Designing a small binder for a Solirubrobacterales cupin

The target is a cupin domain-containing protein from Solirubrobacterales.

Target sequence: MTGFSTVNLLEIEDSTGDRAPGMEARFGRKHLNSRDLGVSLFRYAPNLRSPMAHSHREQEEAYVVVAGSGRVLLDDQVQDLHQWDVVRVAPEIVRAFEAGPNGLDIIAIGGPKPPEGDGVPGTAAWPDAQ

Starting binder sequence: DKKLNKKDLKDLKEILKTMERQFGEPDVEFDAEKIYEEIKKSEPTKKEARKILKEIFDKYKKKTTLGDDDGQVLILYFIKNL

Predicted complex (target, then binder):
């Protein structure tokens, strides 16, 4: 393993395409050849609720709001998100995002994980229906 | 239960490309184009295609060490909604 690497997240291909309209997901772990860190870009169009709620078995994550604003659902609780907020999420907490009127761009930072991965699909319990 | 239409085939190919990005590593060969053509040739229904994709997902999940868990959740979501 080399001591350092660099990638521009916007030059990583978006993994969503037409299958998640209004969302971008660009995953950096492999491009960085990183053993212990996941670093990814997620972008959500204005007012979009992410269709993906999930949790993890072991991986702790943090999310940095780098542009726009929105909300995060953490199990059954909602928090407002503003630029440069950082949200740390323990593995078992189901998380989902909603973009505000100007969209939401976040960097997801994942800690150590099992070799086989540990993402668990979940169901979002938003208190206000869309 | 019908064969995949043109949009379904596009979605199938894109799901496989997403898997290639998540699972491909120097020691783990994943060729999305080759796998797509093999699946397309078998003329599966949607239900059959979802089953095939899940089997491929499970096989390669066990082999990869550099995949992202959020990326794997995304793949599972796309397979379910094919």
């Amino acid at each position: 393993m080399t001591g350092f690497s660099t990638v521009n997240l916007l030059e990583i291909e978006d993994s969503t395409g037409d299958r998640a309209p209004g969302m971008e997901a660009r995953f950096g772990r492999k491009h960085l050849n990183s053993r212990d860190l996941g670093v990814s870009l997620f972008r959500y169009a204005p007012n979009l609720r992410s269709p993906m709620a999930h949790s993890h078995r072991e991986q702790e994550e943090a999310y940095v709001v780098v542009a726009g604003s929105g909300r995060v659902l953490l199990d059954d609780q909602v928090q407002d998100l503003h630029q440069w907020d950082v949200v740390r999420v323990a593995p078992e907490i189901v998380r989902a995002f909603e973009a505000g009127p100007n969209g939401l761009d976040i960097i997801a930072i994942g800690g150590p994980k099992p070799p086989e991965g540990d993402g668990v699909p979940g169901t979002a319990a938003w208190p206000d229906a869309q | 239960d019908k064969k995949l239409n043109k949009k379904d085939l596009k979605d199938l190919k894109e799901i496989l490309k997403t898997m290639e990005r998540q699972f491909g590593e120097p020691d783990v060969e994943f060729d999305a184009e080759k796998i797509y053509e093999e699946i397309k040739k078998s003329e599966p229904t949607k239900k059959e295609a979802r089953k095939i994709l899940k089997e491929i997902f499970d096989k390669y999940k066990k082999k990869t060490t550099l995949g992202d868990d959020d990326g794997q959740v995304l793949i599972l979501y796309f397979i379910k909604n094919l």

All structures and binding effects here are computed rather than measured, and they may be mistaken.

The first step is Gly67→Leu, in a binder loop whose backbone hydrogen-bonds to the target's Lys113. Introduced into the binder, it gives a predicted affinity that is essentially conserved. Leucine keeps the bond, as might be expected of a contact that needs no side chain. The starting design remains the parent, the best design so far on which each mutation is made.

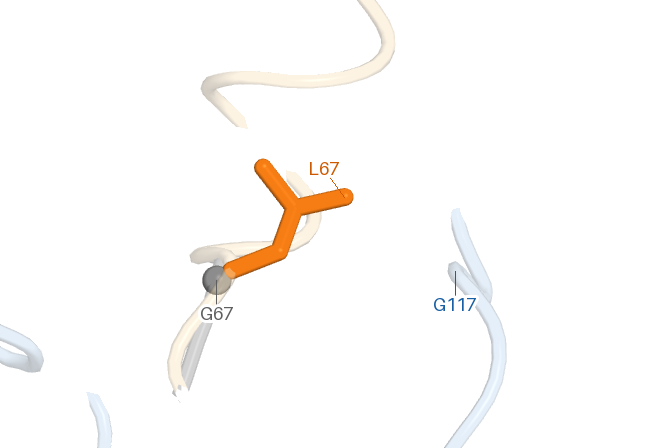
Gly67→Leu near the target's Gly117, with the old residue in gray, the new one in orange and the target in blue. Dashes in these pictures mark polar contacts in a single prediction; some don't hold up in repeat predictions, and the text doesn't count them.

Next is Asp69→Ser, in the binder's fourth helix. The aspartate rests against the target's His56, Lys113, Gly117 and Asp118, and hydrogen-bonds to the backbone of Asp118. With serine, the binder is predicted to grip the target better. Ser69 keeps that bond and adds one to the Asp118 side chain, so a repulsion between acids has probably become an attraction. The binder's Lys61 and Gln72 also gain hydrogen bonds to the target's backbone around Glu116. This design becomes the parent.

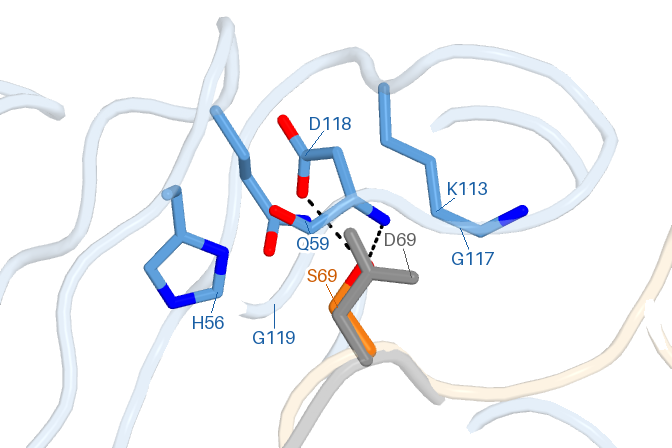
Asp69→Ser among the target's His56, Lys113, Gly117 and Asp118.

Arg21→Lys changes a first-helix residue that lies against the target's Glu13, forms a salt bridge with it and makes a backbone hydrogen bond to Lys30. Predicted binding moves neither up nor down. Lysine loses the packing but preserves both the bridge and the bond, which seems to be enough. The parent stays.

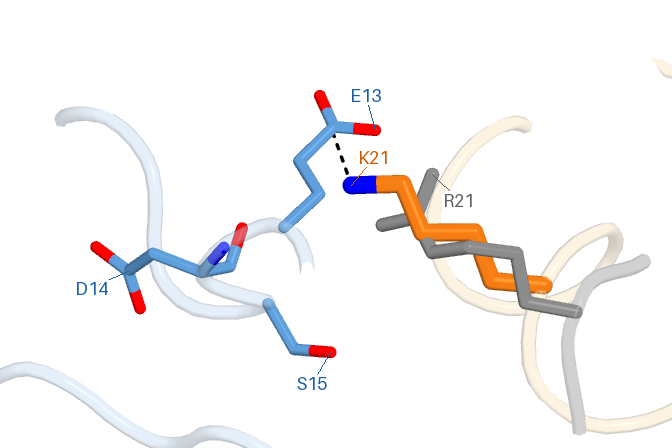
Arg21→Lys beside the target's Glu13, Asp14 and Ser15.

Tyr77→Arg replaces a fourth-helix ring that sits against the target's Pro51. This variant is predicted to bind less avidly than the parent. The arginine hydrogen-bonds to the target's backbone at Pro51, Ala53 and Gly122, but the proline packing goes, as does the salt bridge from the binder's Asp68 to the target's Arg29. Polar bonds, which must compete with water, may be poor payment for those losses.

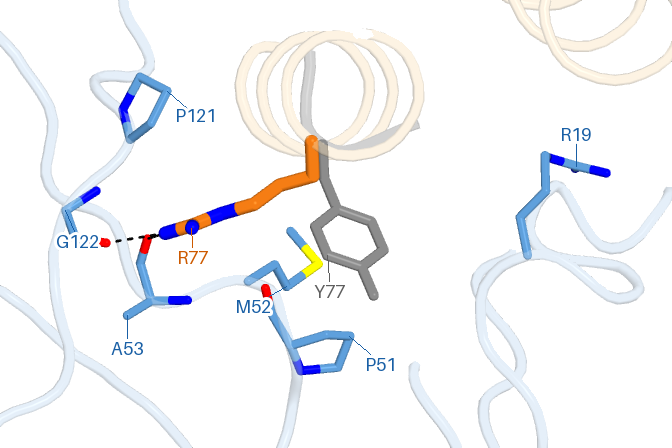
Tyr77→Arg with the target's Pro51, Ala53 and Gly122.

Lys10→Glu reverses a charge in the first helix, where the lysine pairs with the target's Asp18. The mutation leaves computed affinity about where it was. Glu10 finds no lasting partner, but the binder's Lys7 takes over the salt bridge, which may explain the tolerance. The parent keeps Lys10.

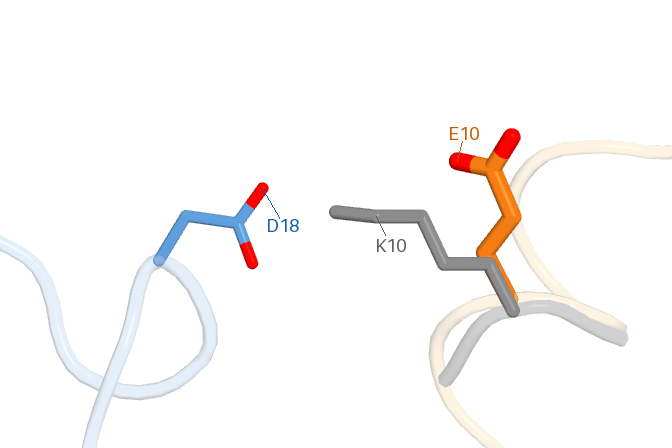
Lys10→Glu near the target's Asp18.

Lys62→Leu alters a third-helix residue with no stable contact to the target. With leucine, the modelled grip is about the same. The new side chain also stays clear of the target, and although a salt bridge appears between the binder's Glu25 and the target's Lys30, the mutation is not carried forward.

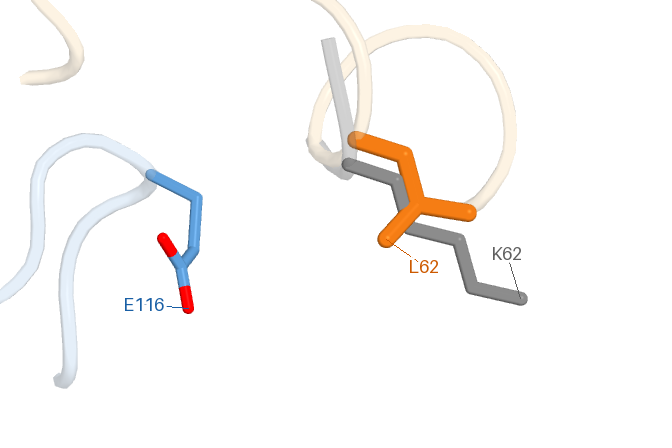
Lys62→Leu, with the target's Glu116 shown.

Leu76→Met tests a fourth-helix side chain that leans on the target's Pro121. The predicted effect on binding has no clear direction. Methionine leans on the same proline, suggesting that either flexible or branched nonpolar side chains can cover it. Leucine is retained.

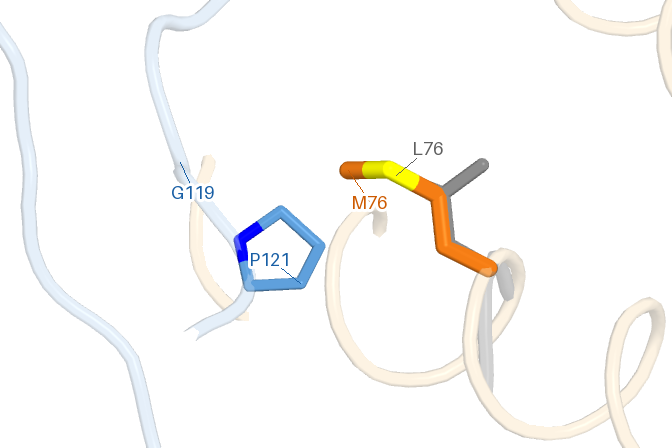
Leu76→Met next to the target's Gly119 and Pro121.

Val73→Tyr enlarges a fourth-helix residue nestled against the target's Met52, His54 and Gly119. The variant is expected to bind less avidly than the parent. Tyrosine still touches Met52 and His54, trades Gly119 for Pro121 and hydrogen-bonds to the backbone of Ala53. Meanwhile the binder's Lys61 and Gln72 lose their bonds to the target's backbone around Glu116. The ring may be too bulky to let the helix sit as before.

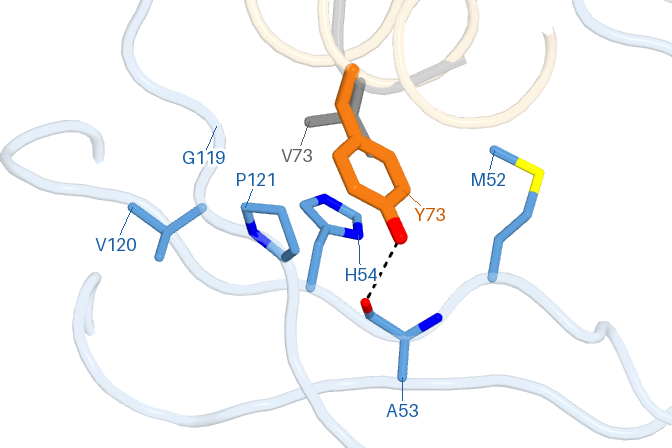
Val73→Tyr among the target's Met52, Ala53, His54, Gly119 and Pro121.

Gly67→Tyr returns to the loop glycine and its backbone bond to the target's Lys113. In the model, affinity is conserved. Tyrosine lies against the target's Lys113, Gly117 and Asp118, and hydrogen-bonds to Arg29 and the Pro114 backbone, but the binder's Lys61 loses its hold on Glu116 and Gly117. Gains and losses plausibly cancel, and glycine stays.

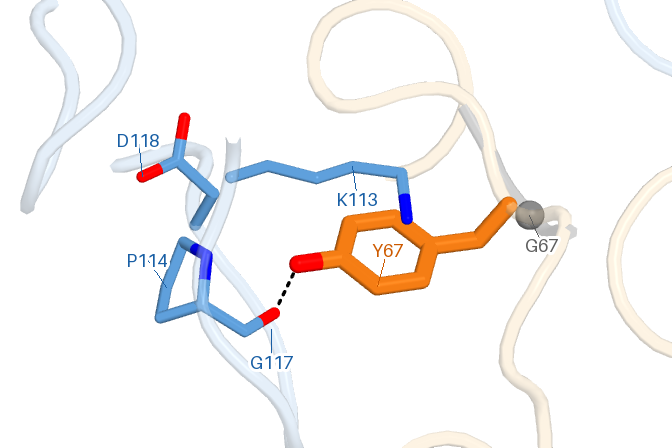
Gly67→Tyr against the target's Lys113, Pro114, Gly117 and Asp118.

Gln22→Tyr changes a first-helix residue whose backbone hydrogen-bonds to the target's Lys30. With this mutation, the binder is predicted to hold the target less well. The bond survives, while the binder's Lys61 loses its bonds to the target's backbone. Those also vanish with Gly67→Tyr at no net cost, so the contacts offer no clear explanation.

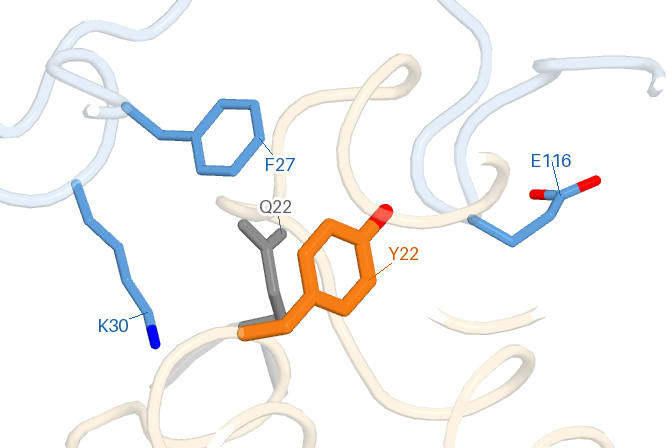
Gln22→Tyr with the target's Phe27, Lys30 and Glu116.

Val73→Asn puts a polar side chain of similar size where valine meets the target's Met52, His54 and Gly119. Computed binding goes down. Asparagine keeps His54 and Gly119 but lets go of Met52, and the binder's Leu76 slips off the target's Pro121. Taken with the tyrosine result, this suggests a site that prefers something both compact and nonpolar.

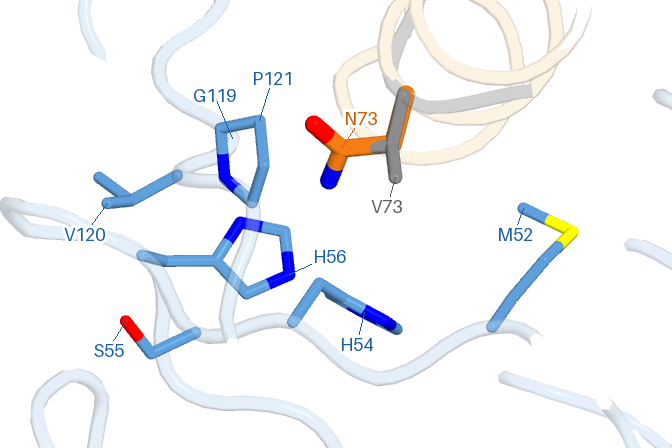
Val73→Asn near the target's Met52, His54, Gly119 and Pro121.

Phe78→Glu swaps out a fourth-helix ring that rests on the target's Thr16 and Arg19. The variant is predicted to bind less avidly than the parent. Glutamate stays against Arg19 and forms a salt bridge with it, but contact with Thr16 is gone. An exposed charge pair apparently cannot replace the surface that the ring covers.

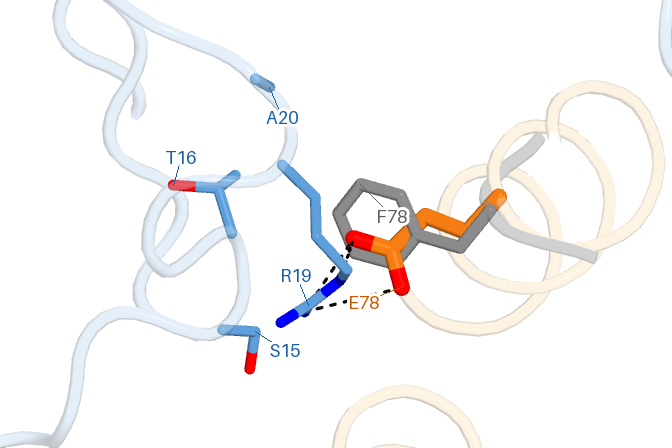
Phe78→Glu beside the target's Thr16 and Arg19.

Arg21→His revisits the arginine that pairs with the target's Glu13 and bonds through its backbone to Lys30. Predicted affinity is again conserved. Histidine only grazes those two residues, so the salt bridge that lysine preserved seems to matter little after all. The parent is unchanged.

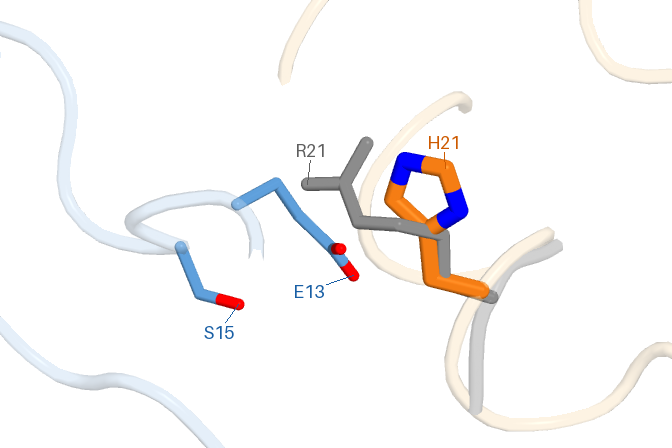
Arg21→His near the target's Glu13 and Ser15.

Asp70→Gln targets a fourth-helix acid that touches the target's Phe42, hydrogen-bonds to His54 and His56, and sits close to the like-charged Glu61. With glutamine, the modelled grip is worse. The longer side chain bonds to Glu61 and rests against Phe27, Phe42 and His54, but the hydrogen bonds to the histidines are lost. Those bonds appear to be worth more than relief from the neighboring charge.

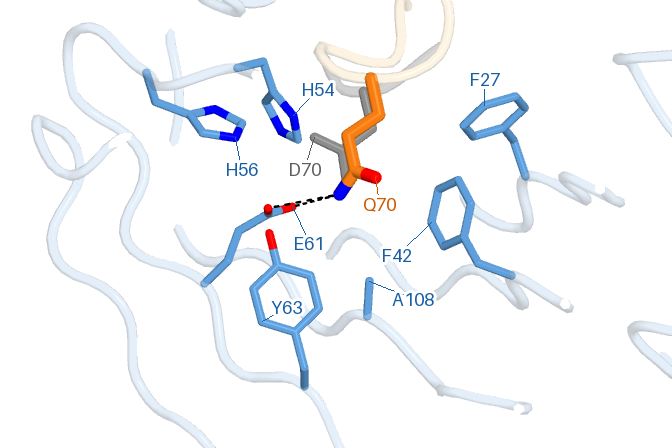
Asp70→Gln among the target's Phe27, Phe42, His54, His56 and Glu61.

Phe78→Tyr adds just a hydroxyl to the ring lying on the target's Thr16 and Arg19. The predicted direction for binding is downward. Tyrosine keeps Arg19 and hydrogen-bonds to the backbone of Ser15, yet it loses Thr16, just as glutamate does. The shared loss points to nonpolar contact with that threonine as the likely value of phenylalanine.

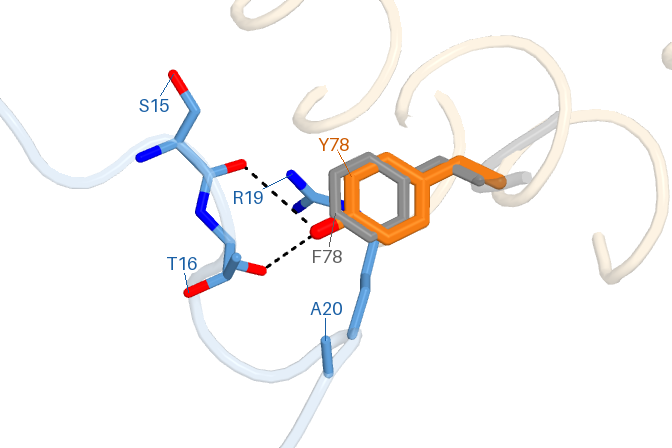
Phe78→Tyr with the target's Ser15, Thr16 and Arg19.

Phe23→Gln changes a first-helix residue that only brushes the target's Lys30. This variant is expected to bind less avidly than the parent. Glutamine makes equally little contact, but the binder's neighboring Gln22 and Gly24 lose their backbone bonds to Lys30. The phenylalanine may support the binder's own shape, holding the end of the helix in position.

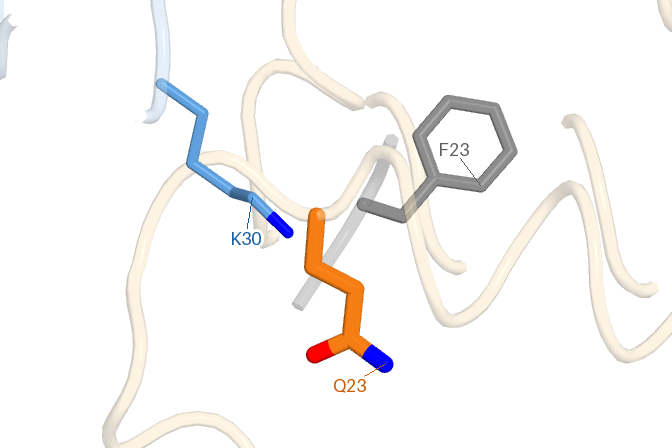
Phe23→Gln near the target's Lys30.

Leu66→Asn alters a binder loop residue in only glancing contact with the target's Arg29, Lys30, Asn33, Ser34 and Arg35. Introduced into the binder, it improves the predicted affinity. Asn66 lies against Arg29, hydrogen-bonds to it and to the Ser34 backbone, and makes a backbone-to-backbone bond with Pro115. An amide probably suits these polar surroundings better than leucine, even though the binder's Gly24 loses its bond to Lys30. This is the new parent, carrying Asp69→Ser + Leu66→Asn.

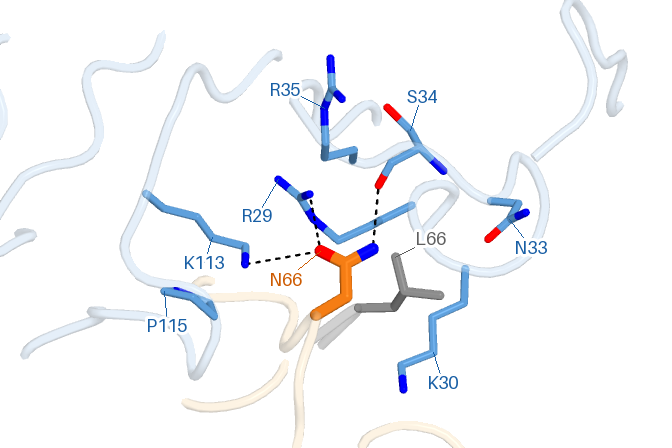
Leu66→Asn with the target's Arg29, Lys30, Ser34 and Pro115.

Gly71→Glu adds a side chain to the fourth helix where glycine hardly reaches the target's Phe27. With it, the binder is predicted to hold the target more tightly. Glu71 rests on Phe27 and hydrogen-bonds to Ser15. The binder's Asp70 shifts its packing from Phe42 to Phe27, and Val73 loses touch with Met52. The glutamate likely fills unused space, and replacing glycine may also steady the helix. The mutation joins the parent.

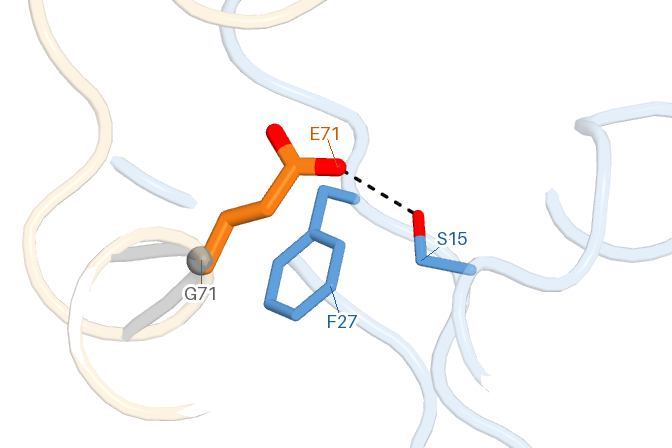
Gly71→Glu against the target's Ser15 and Phe27.

Ser69→Ala removes the binder hydroxyl at the position that hydrogen-bonds to both the backbone and side chain of the target's Asp118. Predicted binding heads downward. Alanine merely touches Gly117, and the salt bridge between the binder's Asp68 and the target's Arg29 disappears. Serine's advantage over aspartate therefore seems to involve its hydrogen bonding as well as its lack of charge, and it stays.

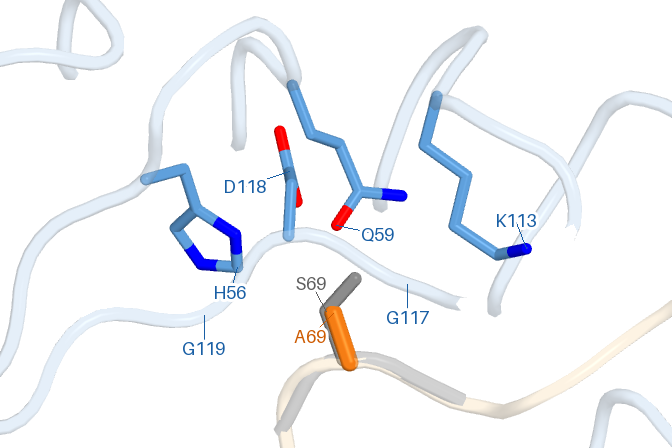
Ser69→Ala among the target's His56, Gly117 and Asp118.

The best design overall carries Leu66→Asn + Asp69→Ser + Gly71→Glu. It is predicted to bind far better than the starting design, with a confidently modelled interface.

Final binder sequence: DKKLNKKDLKDLKEILKTMERQFGEPDVEFDAEKIYEEIKKSEPTKKEARKILKEIFDKYKKKTTNGDSDEQVLILYFIKNL

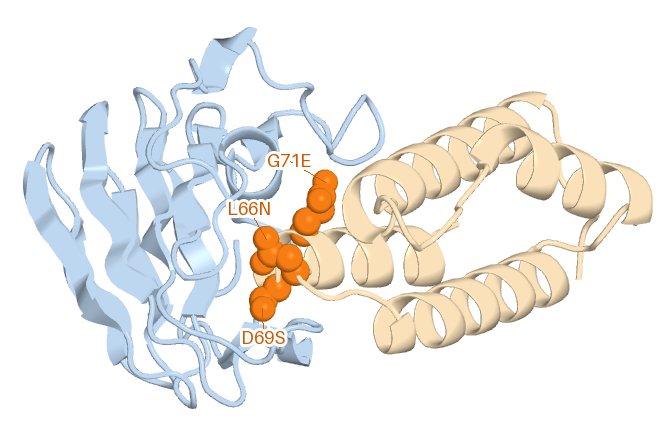
The whole final complex, with the target in pale blue, the binder in pale orange and the side chains that differ from the start as orange spheres.

The predictions favor a binder that works mainly through its fourth helix and the loop before it. The front of that stretch wants well-placed polar groups: asparagine at 66 for the target's Arg29 and Ser34, serine at 69 for Asp118, aspartate at 70 for His54 and His56, and glutamate at 71 for Ser15 and Phe27. Farther along, it wants packing: a compact valine at 73 against His54 and Gly119, leucine or methionine at 76 on Pro121, tyrosine at 77 on Pro51, and phenylalanine at 78 on Thr16 and Arg19. The binder's Asp68 and Leu74 also sit in the interface, though neither is tested.

Binder positions 10, 21, 62 and 67 tolerate the replacements tried, whereas Gln22 and Phe23 are best kept. The models argue against an acid at 69 facing the target's Asp118, bulk or polarity at 73, and trading the ring contacts at 77 and 78 for extra hydrogen bonds or a salt bridge.